# Substitutions in a minibinder against a Bacteroidales glucosaminidase

The target is a glucosaminidase from Bacteroidales, or possibly one domain of it. Its site consists mostly of loops, with a helix alongside.

Target sequence: MEKGEFVKGYGGAARMAGELYGMNPVVILAQAAIESGWGESTLAVKYHNFFGITGYGVTNAYWHGGKTDLGSGGLLFRRYDTPEHSFLDFARLVFTAYPQAAAVSAYPAAYAQEIAYSRYISEVNGDNRAAYRKMLVSIARQIQLLISN

Starting minibinder, 74 residues: MSKKGKEFLKEAKEFFSENPSLTKEDYEEFEELYKGAKSEEGREQVKQAFEDIKKAPESEKSKILNKILAQLRG

The two are predicted to dock like this:
């Protein structure tokens, strides 16, 4: 999916989730792009999970208990009825578990700092907090330009 | 906390202590996640996550645990 098509196709879901949870839709959409490869991952295409949220936890208004292991026999991921549900579930997660990030989401660089240096990213697993922060800032900028055009 | 919940946490603590890729801090956060669950369904989901971590390759256990800890706090 081209980046412009991704922004046009899922901008509405990001705005809906952002309005409900008081978050900047630009950072929501940027994390969807990072986590789903601009909507091209199997998890996003087939199971509507744009954020890689795991298939554990209590059902809610957006997640009704569907799960997939992507054929691995291992870790479970959430299945959603629609992409919009995954955007809403992600915003709910950030609002409840990462309130310091949610509070500064109007400022993508501040949001990226809070997310990259939170429990959301684990360097024990080989992830790089500084690289994630830079990528989130860069992709949020790309998305802002695409929305402006 | 129920007798079954105490038995589960004892099993989990032992498992974490026997696995070099898992830290004491990891167990403490996992314990907090379990105790903070607001329903029996939520506690059962934490137990299911623990079973899946046990099945994972040793090199992946910490990665999977940390993703679960990042995402089940709501």
């Amino acid at each position: 999916m081209e980046k412009g098509e991704f922004v046009k196709g899922y901008g509405g879901a990001a705005r809906m989730a952002g309005e409900l949870y008081g978050m900047n839709p630009v950072v929501i959409l940027a994390q969807a792009a990072i986590e789903s490869g601009w909507g091209e991952s199997t998890l996003a295409v087939k199971y509507h999970n744009f954020f890689g949220i795991t298939g554990y936890g209590v059902t809610n208004a957006y997640w009704h208990g569907g799960k997939t292991d992507l054929g691995s026999g291992g870790l479970l991921f959430r299945r959603y009825d629609t992409p919009e549900h995954s955007f809403l579930d992600f915003a709910r997660l950030v609002f409840t578990a990462y309130p310091q990030a949610a509070a500064v989401s109007a400022y993508p660089a501040a949001y990226a700092q809070e997310i990259a240096y939170s429990r959301y990213i684990s360097e024990v697993n080989g992830d790089n907090r500084a690289a994630y922060r830079k990528m989130l800032v860069s992709i949020a900028r790309q998305i802002q330009l695409l929305i402006s055009n | 906390m129920s007798k079954k919940g105490k038995e589960f946490l004892k099993e989990a603590k032992e498992f974490f202590s026997e696995n070099p890729s898992l830290t004491k801090e990891d167990y403490e956060e996992f314990e907090e996640l379990y105790k903070g669950a607001k329903s029996e369904e939520g506690r059962e989901q934490v137990k299911q996550a623990f079973e899946d971590i046990k099945k994972a390759p040793e090199s992946e256990k910490s990665k999977i645990l940390n993703k679960i800890l990042a995402q089940l706090r709501g």

Every structure and every effect on binding described here is computed, not measured. Each variant is made from the incumbent, the best design so far, and compared with it. Substitutions are always in the binder.

## Glu29Asp + Asp52Asn + Ser62Ala

Glu29 forms a salt bridge with target Arg119, Asp52 packs against and hydrogen-bonds to target Tyr56, and Ser62 grazes target Val124 and Asn125. What do three conservative substitutions do?

Predicted affinity decreases, and the variant has no reliable placement on the target. A shorter reach toward Arg119 may contribute, but the effects cannot be separated.

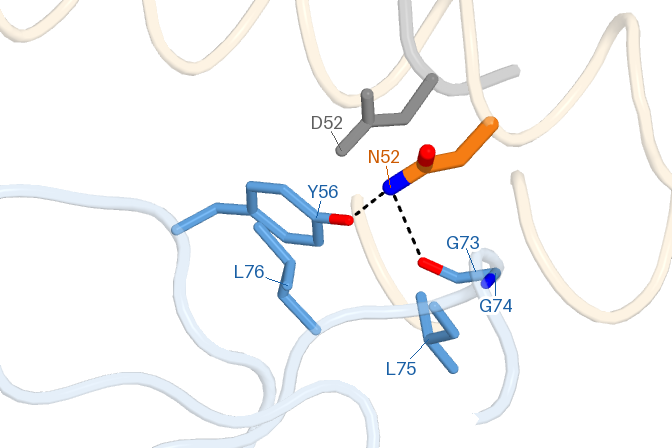
Asp52Asn near target Tyr56 and Leu75, with the old side chain gray, the new one orange and target residues blue. Dashes in these pictures mark polar contacts in a single prediction; the discussion ignores those that don't recur across predictions.

## Lys55Phe + Ser62Gln + Lys63Arg

Lys55 has no steady target contact, Ser62 has very little, and Lys63 rests against target Asn125, hydrogen-bonding to it through the binder backbone. How do larger side chains fare?

The variant is predicted to bind worse. Its position is too uncertain to show which substitution is responsible.

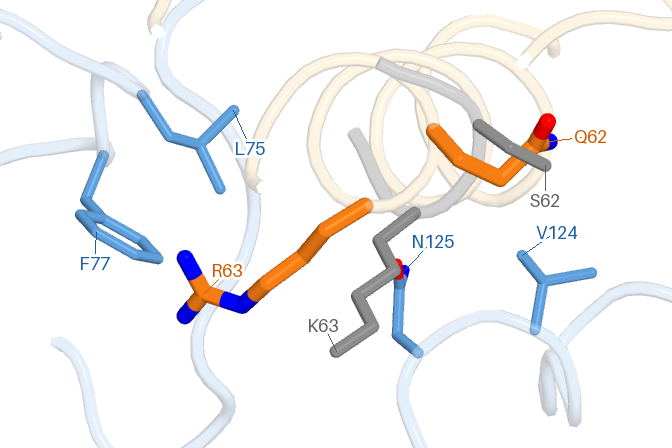
Lys63Arg and Ser62Gln, with target Leu75, Phe77, Val124 and Asn125.

## Ser39Glu + Ile68Ser + Leu72Phe

Ser39, in a loop, brushes target Val58, while Ile68 and Leu72 on helix 4 lie against target Tyr56. What follows from replacing all three?

The modelled interface deteriorates, and no dependable pose emerges. Serine at 68 plausibly gives up nonpolar contact with the tyrosine ring.

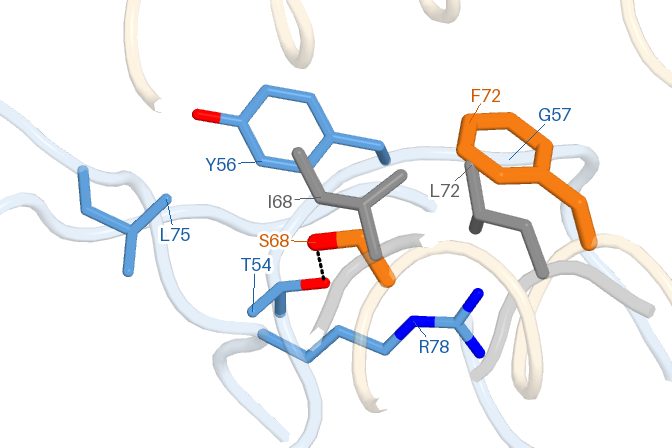
Leu72Phe and Ile68Ser, with target Tyr56, Leu75 and Arg78.

## Glu29Asp + Glu41His + Gly42Leu

Glu29 pairs with target Arg119. On helix 3, Glu41 leans on target Val58, which Gly42 only just reaches. How does this combination compare?

It is computed to be unfavorable. Without a trustworthy pose, the cause stays open.

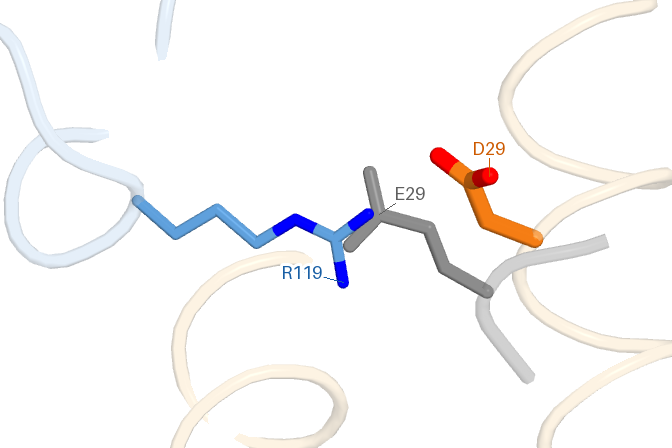
Glu29Asp, with target Arg119.

## Gln48Trp + Asp52Glu + Ala70His

Gln48 and Asp52 both contact target Tyr56, and the backbone of Ala70 hydrogen-bonds to target Tyr98. What does added bulk do here?

Predicted affinity decreases sharply. The new contacts are unresolved, so crowding around the two tyrosines is only a possible explanation.

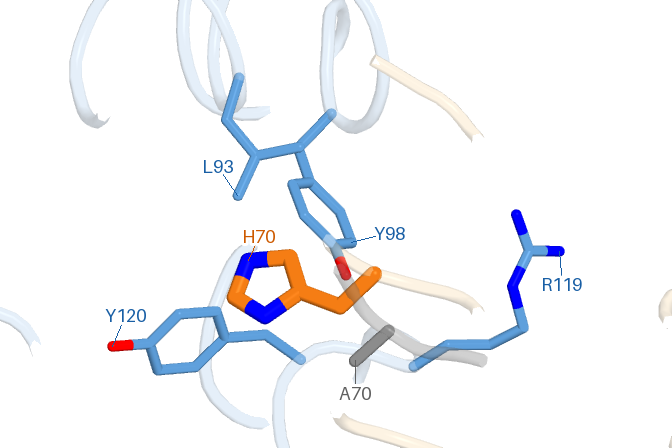
Ala70His, with target Leu93, Tyr98, Arg119 and Tyr120.

## Gln45Val

Gln45 on helix 3 sits against target Gly57 and hydrogen-bonds to its backbone and to target Lys67. What happens with valine?

This variant is predicted to bind worse and cannot be placed with confidence. Valine's side chain forms no hydrogen bonds, which probably matters beside an exposed loop backbone.

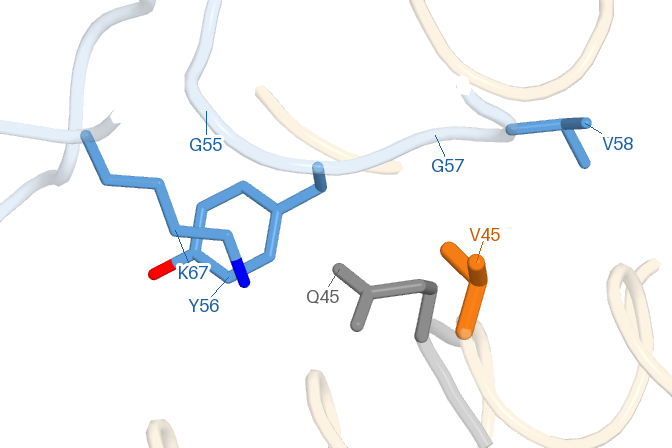
Gln45Val, with target Gly57, Val58 and Lys67.

## Gln48Glu

Gln48 lies against target Tyr56. What is the effect of a similarly shaped side chain with a negative charge?

Predicted affinity is essentially unchanged, so the incumbent stays. Glu48 forms a salt bridge with target Lys67 in place of the tyrosine packing, apparently an even trade.

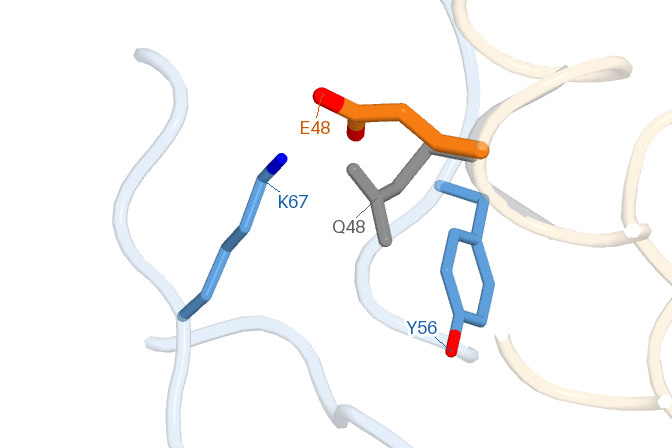
Gln48Glu, with target Tyr56 and Lys67.

## Glu41Gln + Asp52Glu + Arg73His

Glu41 touches target Val58, Asp52 hydrogen-bonds to target Tyr56, and Arg73 holds a positive charge near target Arg119. How does the interface respond?

The modelled interface deteriorates, with no clear pose. Any relief of charge repulsion may be outweighed by other effects, such as lengthening the acid at 52.

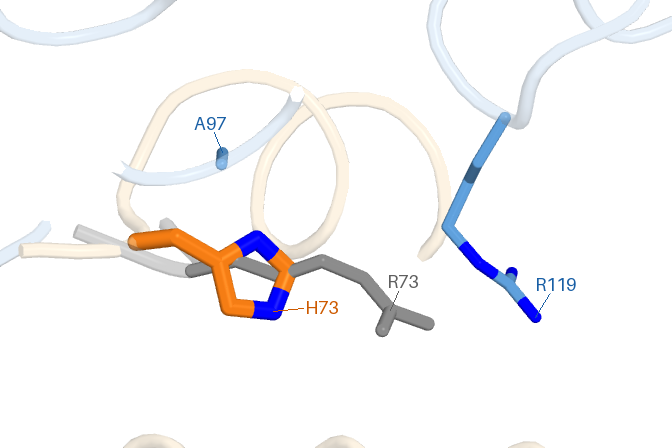
Arg73His, with target Ala97 and Arg119.

## Ala49Glu + Asn66Arg + Leu72Val

Ala49 and Leu72 pack against target Tyr56, while Asn66 hydrogen-bonds to target Arg119 and touches target Ser122. What comes of two new charges and a smaller nonpolar residue?

The set is computed to be strongly unfavorable. No pose is reliable, but Glu49 could crowd the tyrosine and Arg66 could repel target Arg119.

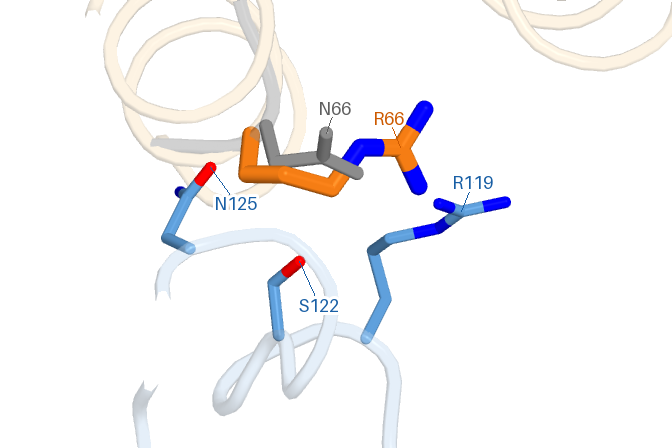
Asn66Arg laid onto the earlier design's pose, with target Arg119, Ser122 and Asn125.

## Asn66Ala

Asn66 on helix 4 meets the target loop carrying Arg119 and Ser122. What if it alone is trimmed to alanine?

Predicted affinity decreases. Although the new contacts are uncertain, the result suggests that a methyl group offers this polar loop too little.

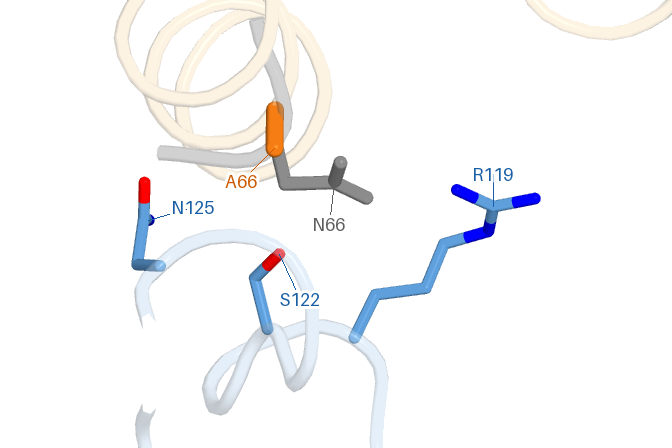
Asn66Ala, with target Arg119, Ser122 and Asn125.

## Glu41Lys + Gln45Leu + Leu72Ala

The old residues contact target Val58, Gly57 and Tyr56, respectively. How does a charge reversal fare alongside two nonpolar replacements?

The variant is predicted to bind far worse, and its placement is unresolved. Losing both the hydrogen-bonding group at 45 and most of the side chain at 72 may account for this.

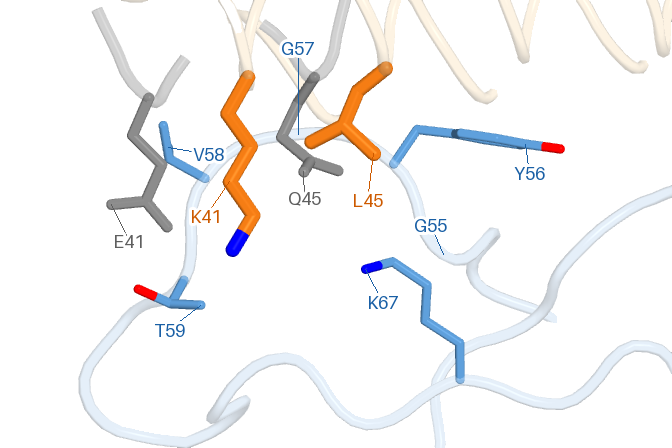
Gln45Leu and Glu41Lys, with target Gly57, Val58, Thr59 and Lys67.

## Ala49Leu + Lys63Leu + Ile64Gln

Ala49 meets target Tyr56, Lys63 meets target Asn125, and Ile64 meets target Leu75. What does redistributing the nonpolar side chains do?

The change is computed to be unfavorable, and no convincing pose appears. Leucine may be too large at 49, or glutamine a poor partner for target Leu75.

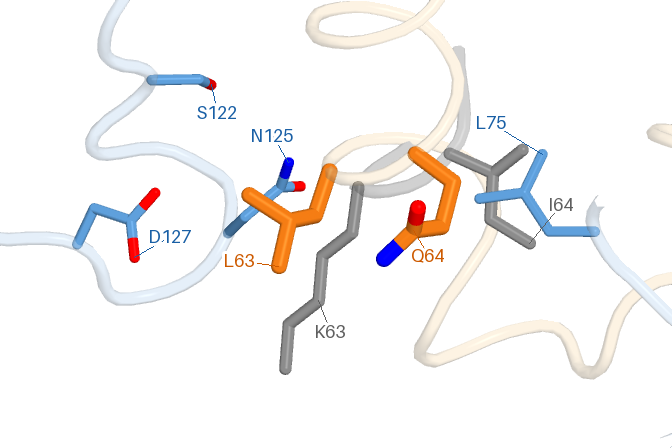
Lys63Leu and Ile64Gln laid onto the earlier design's pose, with target Leu75 and Asn125.

## Glu29Asp + Ser62Ala + Asn66Met

Glu29 and Asn66 both make polar contacts with target Arg119, while Ser62 skims target Val124 and Asn125. What results from changing them together?

Predicted affinity decreases, leaving the starting design as the incumbent. The contacts cannot be read reliably, though methionine, like alanine, removes the polar group at 66.

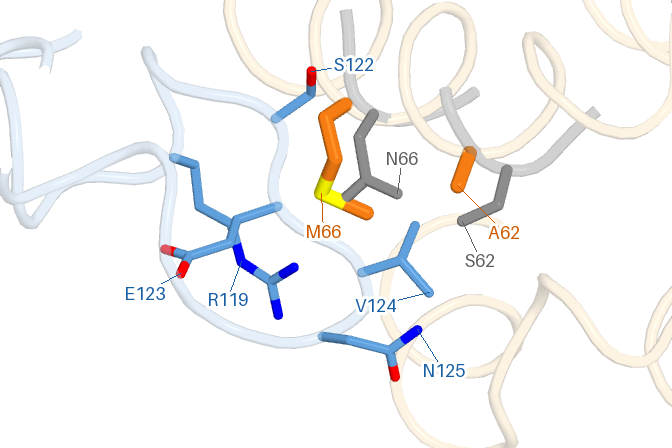
Asn66Met and Ser62Ala, with target Arg119, Ser122, Val124 and Asn125.

## Gln45Ser

Gln45 hydrogen-bonds to target Lys67 and to the backbone of target Gly57. What happens with serine?

Predicted affinity increases, and this variant becomes the incumbent. Ser45 keeps the hydrogen bond and packing with Gly57 but gives up target Lys67. Elsewhere, binder Glu41 gains a hydrogen bond to the backbone of target Thr59, and binder Gln71 gains packing against target Thr54 while losing its bond to target Gly52.

Set beside valine and leucine, serine suggests that hydrogen bonding to the loop backbone matters more here than side-chain size.

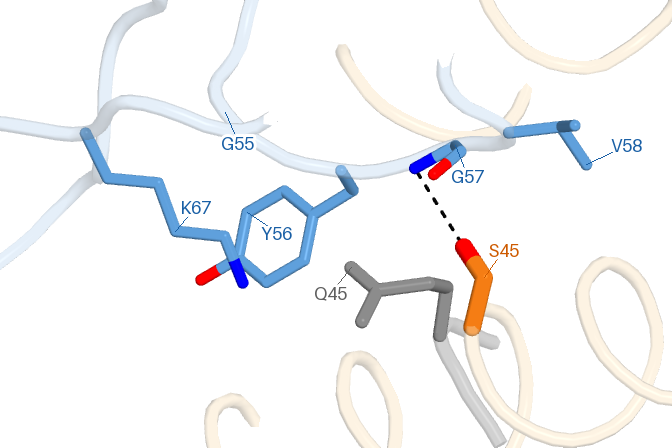
Gln45Ser, with target Gly57, Val58 and Lys67.

## Gly42Glu + Ala70Asn + Gln71Ser

Gly42 hardly reaches target Val58, and Ala70 bonds to target Tyr98 through the binder backbone. Gln71 packs against target Ile53, Thr54 and Leu93 and hydrogen-bonds to Thr54. What do two larger residues and one smaller one do?

The modelled interface improves greatly, and all three substitutions are carried forward. Glu42 packs against target Val58. Asn70 hydrogen-bonds to target Tyr98 and the backbone of target Tyr120, also resting against the latter. Ser71 retains the packing and hydrogen bonds with target Thr54.

Nearby, binder Ile68 reaches target Leu75, binder Arg73 bonds to the backbone of target Arg119, and binder Lys67 trades packing against target Thr54 for a hydrogen bond from its own backbone. Binder Asn66 loses its bond to target Arg119, and binder Lys63 its packing against target Asn125. A smaller residue at 71 may let helix 4 settle more snugly, but no substitution can be credited alone.

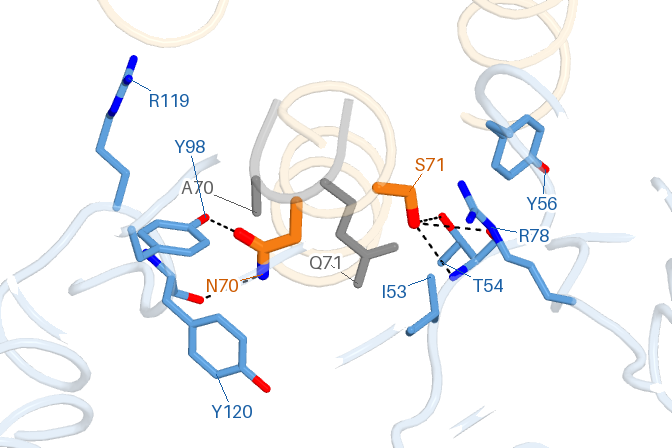
Gln71Ser and Ala70Asn, with target Thr54, Tyr98 and Tyr120.

## Asn66Thr + Lys67Arg + Ile68Ala

Asn66 now touches target Ser122, the backbone of binder Lys67 bonds to target Thr54, and Ile68 contacts target Tyr56 and Leu75. How does altering these neighbors turn out?

The variant is predicted to bind worse and is set aside. Thr66 keeps the Ser122 contact, Arg67 adds packing against target Phe77 and a bond to the backbone of target Gly52, and binder Lys63 regains target Asn125. Ala68 still touches Tyr56 but no longer reaches Leu75, a nonpolar loss that may outweigh the additions.

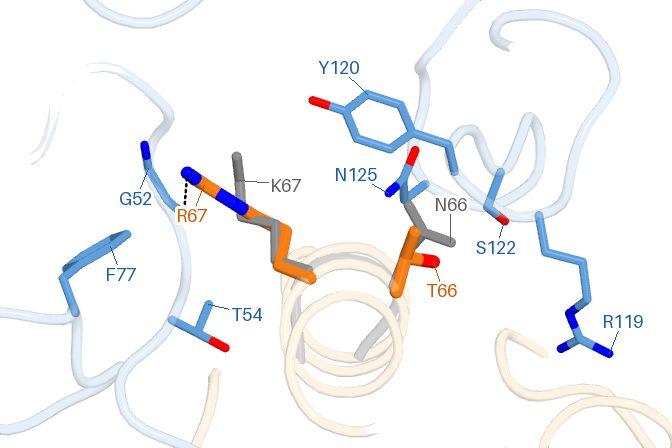
Asn66Thr and Lys67Arg, with target Gly52, Thr54, Phe77 and Ser122.

## Val46Phe + Lys61Arg + Asn66Thr

Val46 on helix 3 and Lys61 on helix 4 make no lasting target contact, while Asn66 lies against target Ser122. What does threonine do in this company?

The combination is computed to be favorable and becomes the incumbent. Thr66 packs against target Ile121 as well as Ser122. Binder Asn70 gains packing against target Leu93 and Tyr98 but loses its bond to the Tyr120 backbone, and binder Ser45 loses its packing against target Gly57.

Threonine's methyl and hydroxyl may suit this partly nonpolar patch. Phe46 and Arg61 still lack steady target contacts, but could contribute through the binder's own fold.

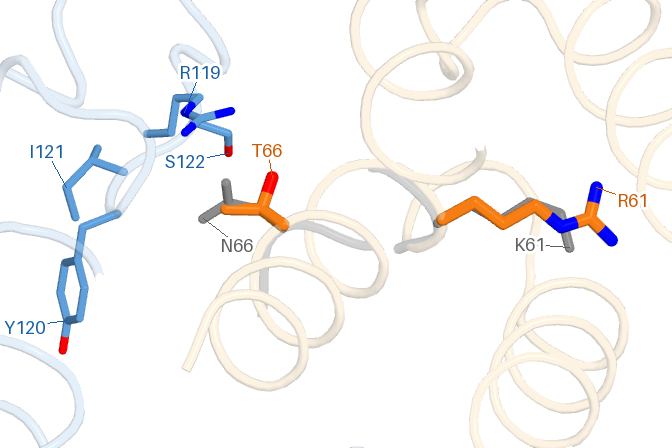
Asn66Thr and Lys61Arg, with target Arg119, Tyr120, Ile121 and Ser122.

## Glu29Ile + Asp52His + Ile68Val

Glu29 packs against target Arg119 and forms a salt bridge with it. Asp52 and Ile68 contact target Tyr56, with Ile68 also touching target Leu75. What follows from replacing two acids and shortening the isoleucine?

Predicted affinity stays about the same, and the incumbent is retained. Ile29 keeps the packing, while binder Glu25 takes over the salt bridge. His52 still hydrogen-bonds to Tyr56 but packs against target Gly74, Leu75 and Leu76, as Val68 loses Leu75. The backbone of binder Ser71 gains a bond to target Arg78, and binder Asn70 loses target Leu93. The gains and losses seem to cancel.

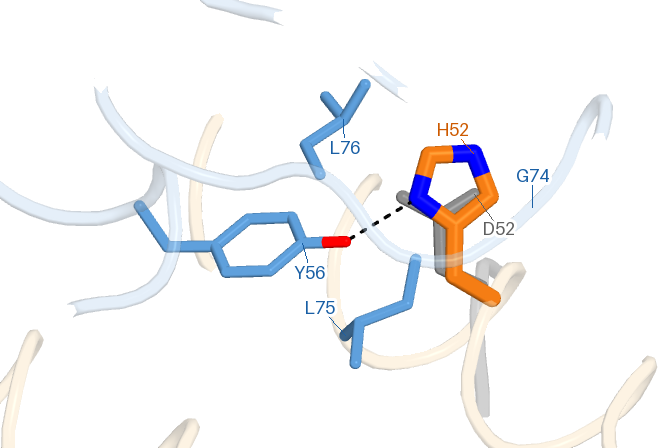
Asp52His, with target Tyr56, Gly74, Leu75 and Leu76.

## Gly42Glu + Gln45Ser + Val46Phe + Lys61Arg + Asn66Thr + Ala70Asn + Gln71Ser

The best design overall carries these seven substitutions. It is predicted to bind far better than the starting design, and its interface is modelled with confidence.

Final sequence: MSKKGKEFLKEAKEFFSENPSLTKEDYEEFEELYKGAKSEEERESFKQAFEDIKKAPESERSKILTKILNSLRG

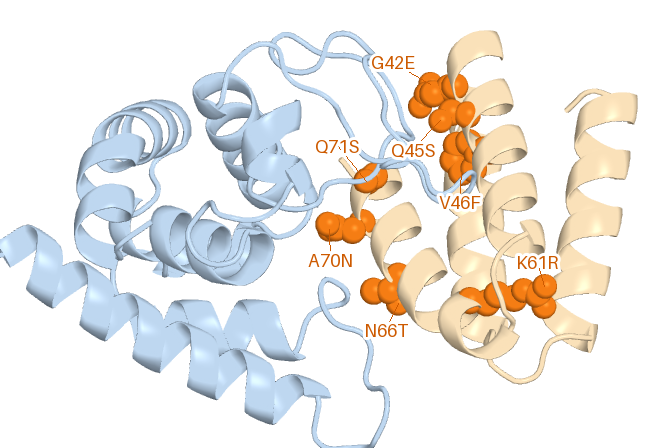
The whole final complex, with the target pale blue, the binder pale orange and side chains that differ from the start as orange spheres.

## What this target wants from a binder

The predictions favor surrounding target Tyr56 with helices 3 and 4, using binder Gln48, a small Ala49, a hydrogen-bonding residue at 52, and nonpolar Ile68 and Leu72. Binder Ile64 and Ile68 cover target Leu75, and Glu42 rests against target Val58.

They also favor short polar side chains facing the target's loops: serine at 45 for the Gly57 backbone, serine at 71 for Thr54, asparagine at 70 for Tyr98 and Tyr120, and threonine at 66 for Ile121 and Ser122. Only the gain at 45 is shown in isolation. Target Arg119 pairs with an acid at binder position 29, or alternatively 25, while binder Arg73 bonds to its backbone despite the shared charge.

The predictions argue against valine at 45 and alanine at 66. With less certainty, since these substitutions come in groups, they also disfavor leucine at 45, enlarging Ala49, shortening Glu29 to aspartate, reducing Ile68 to alanine or serine, and replacing Leu72.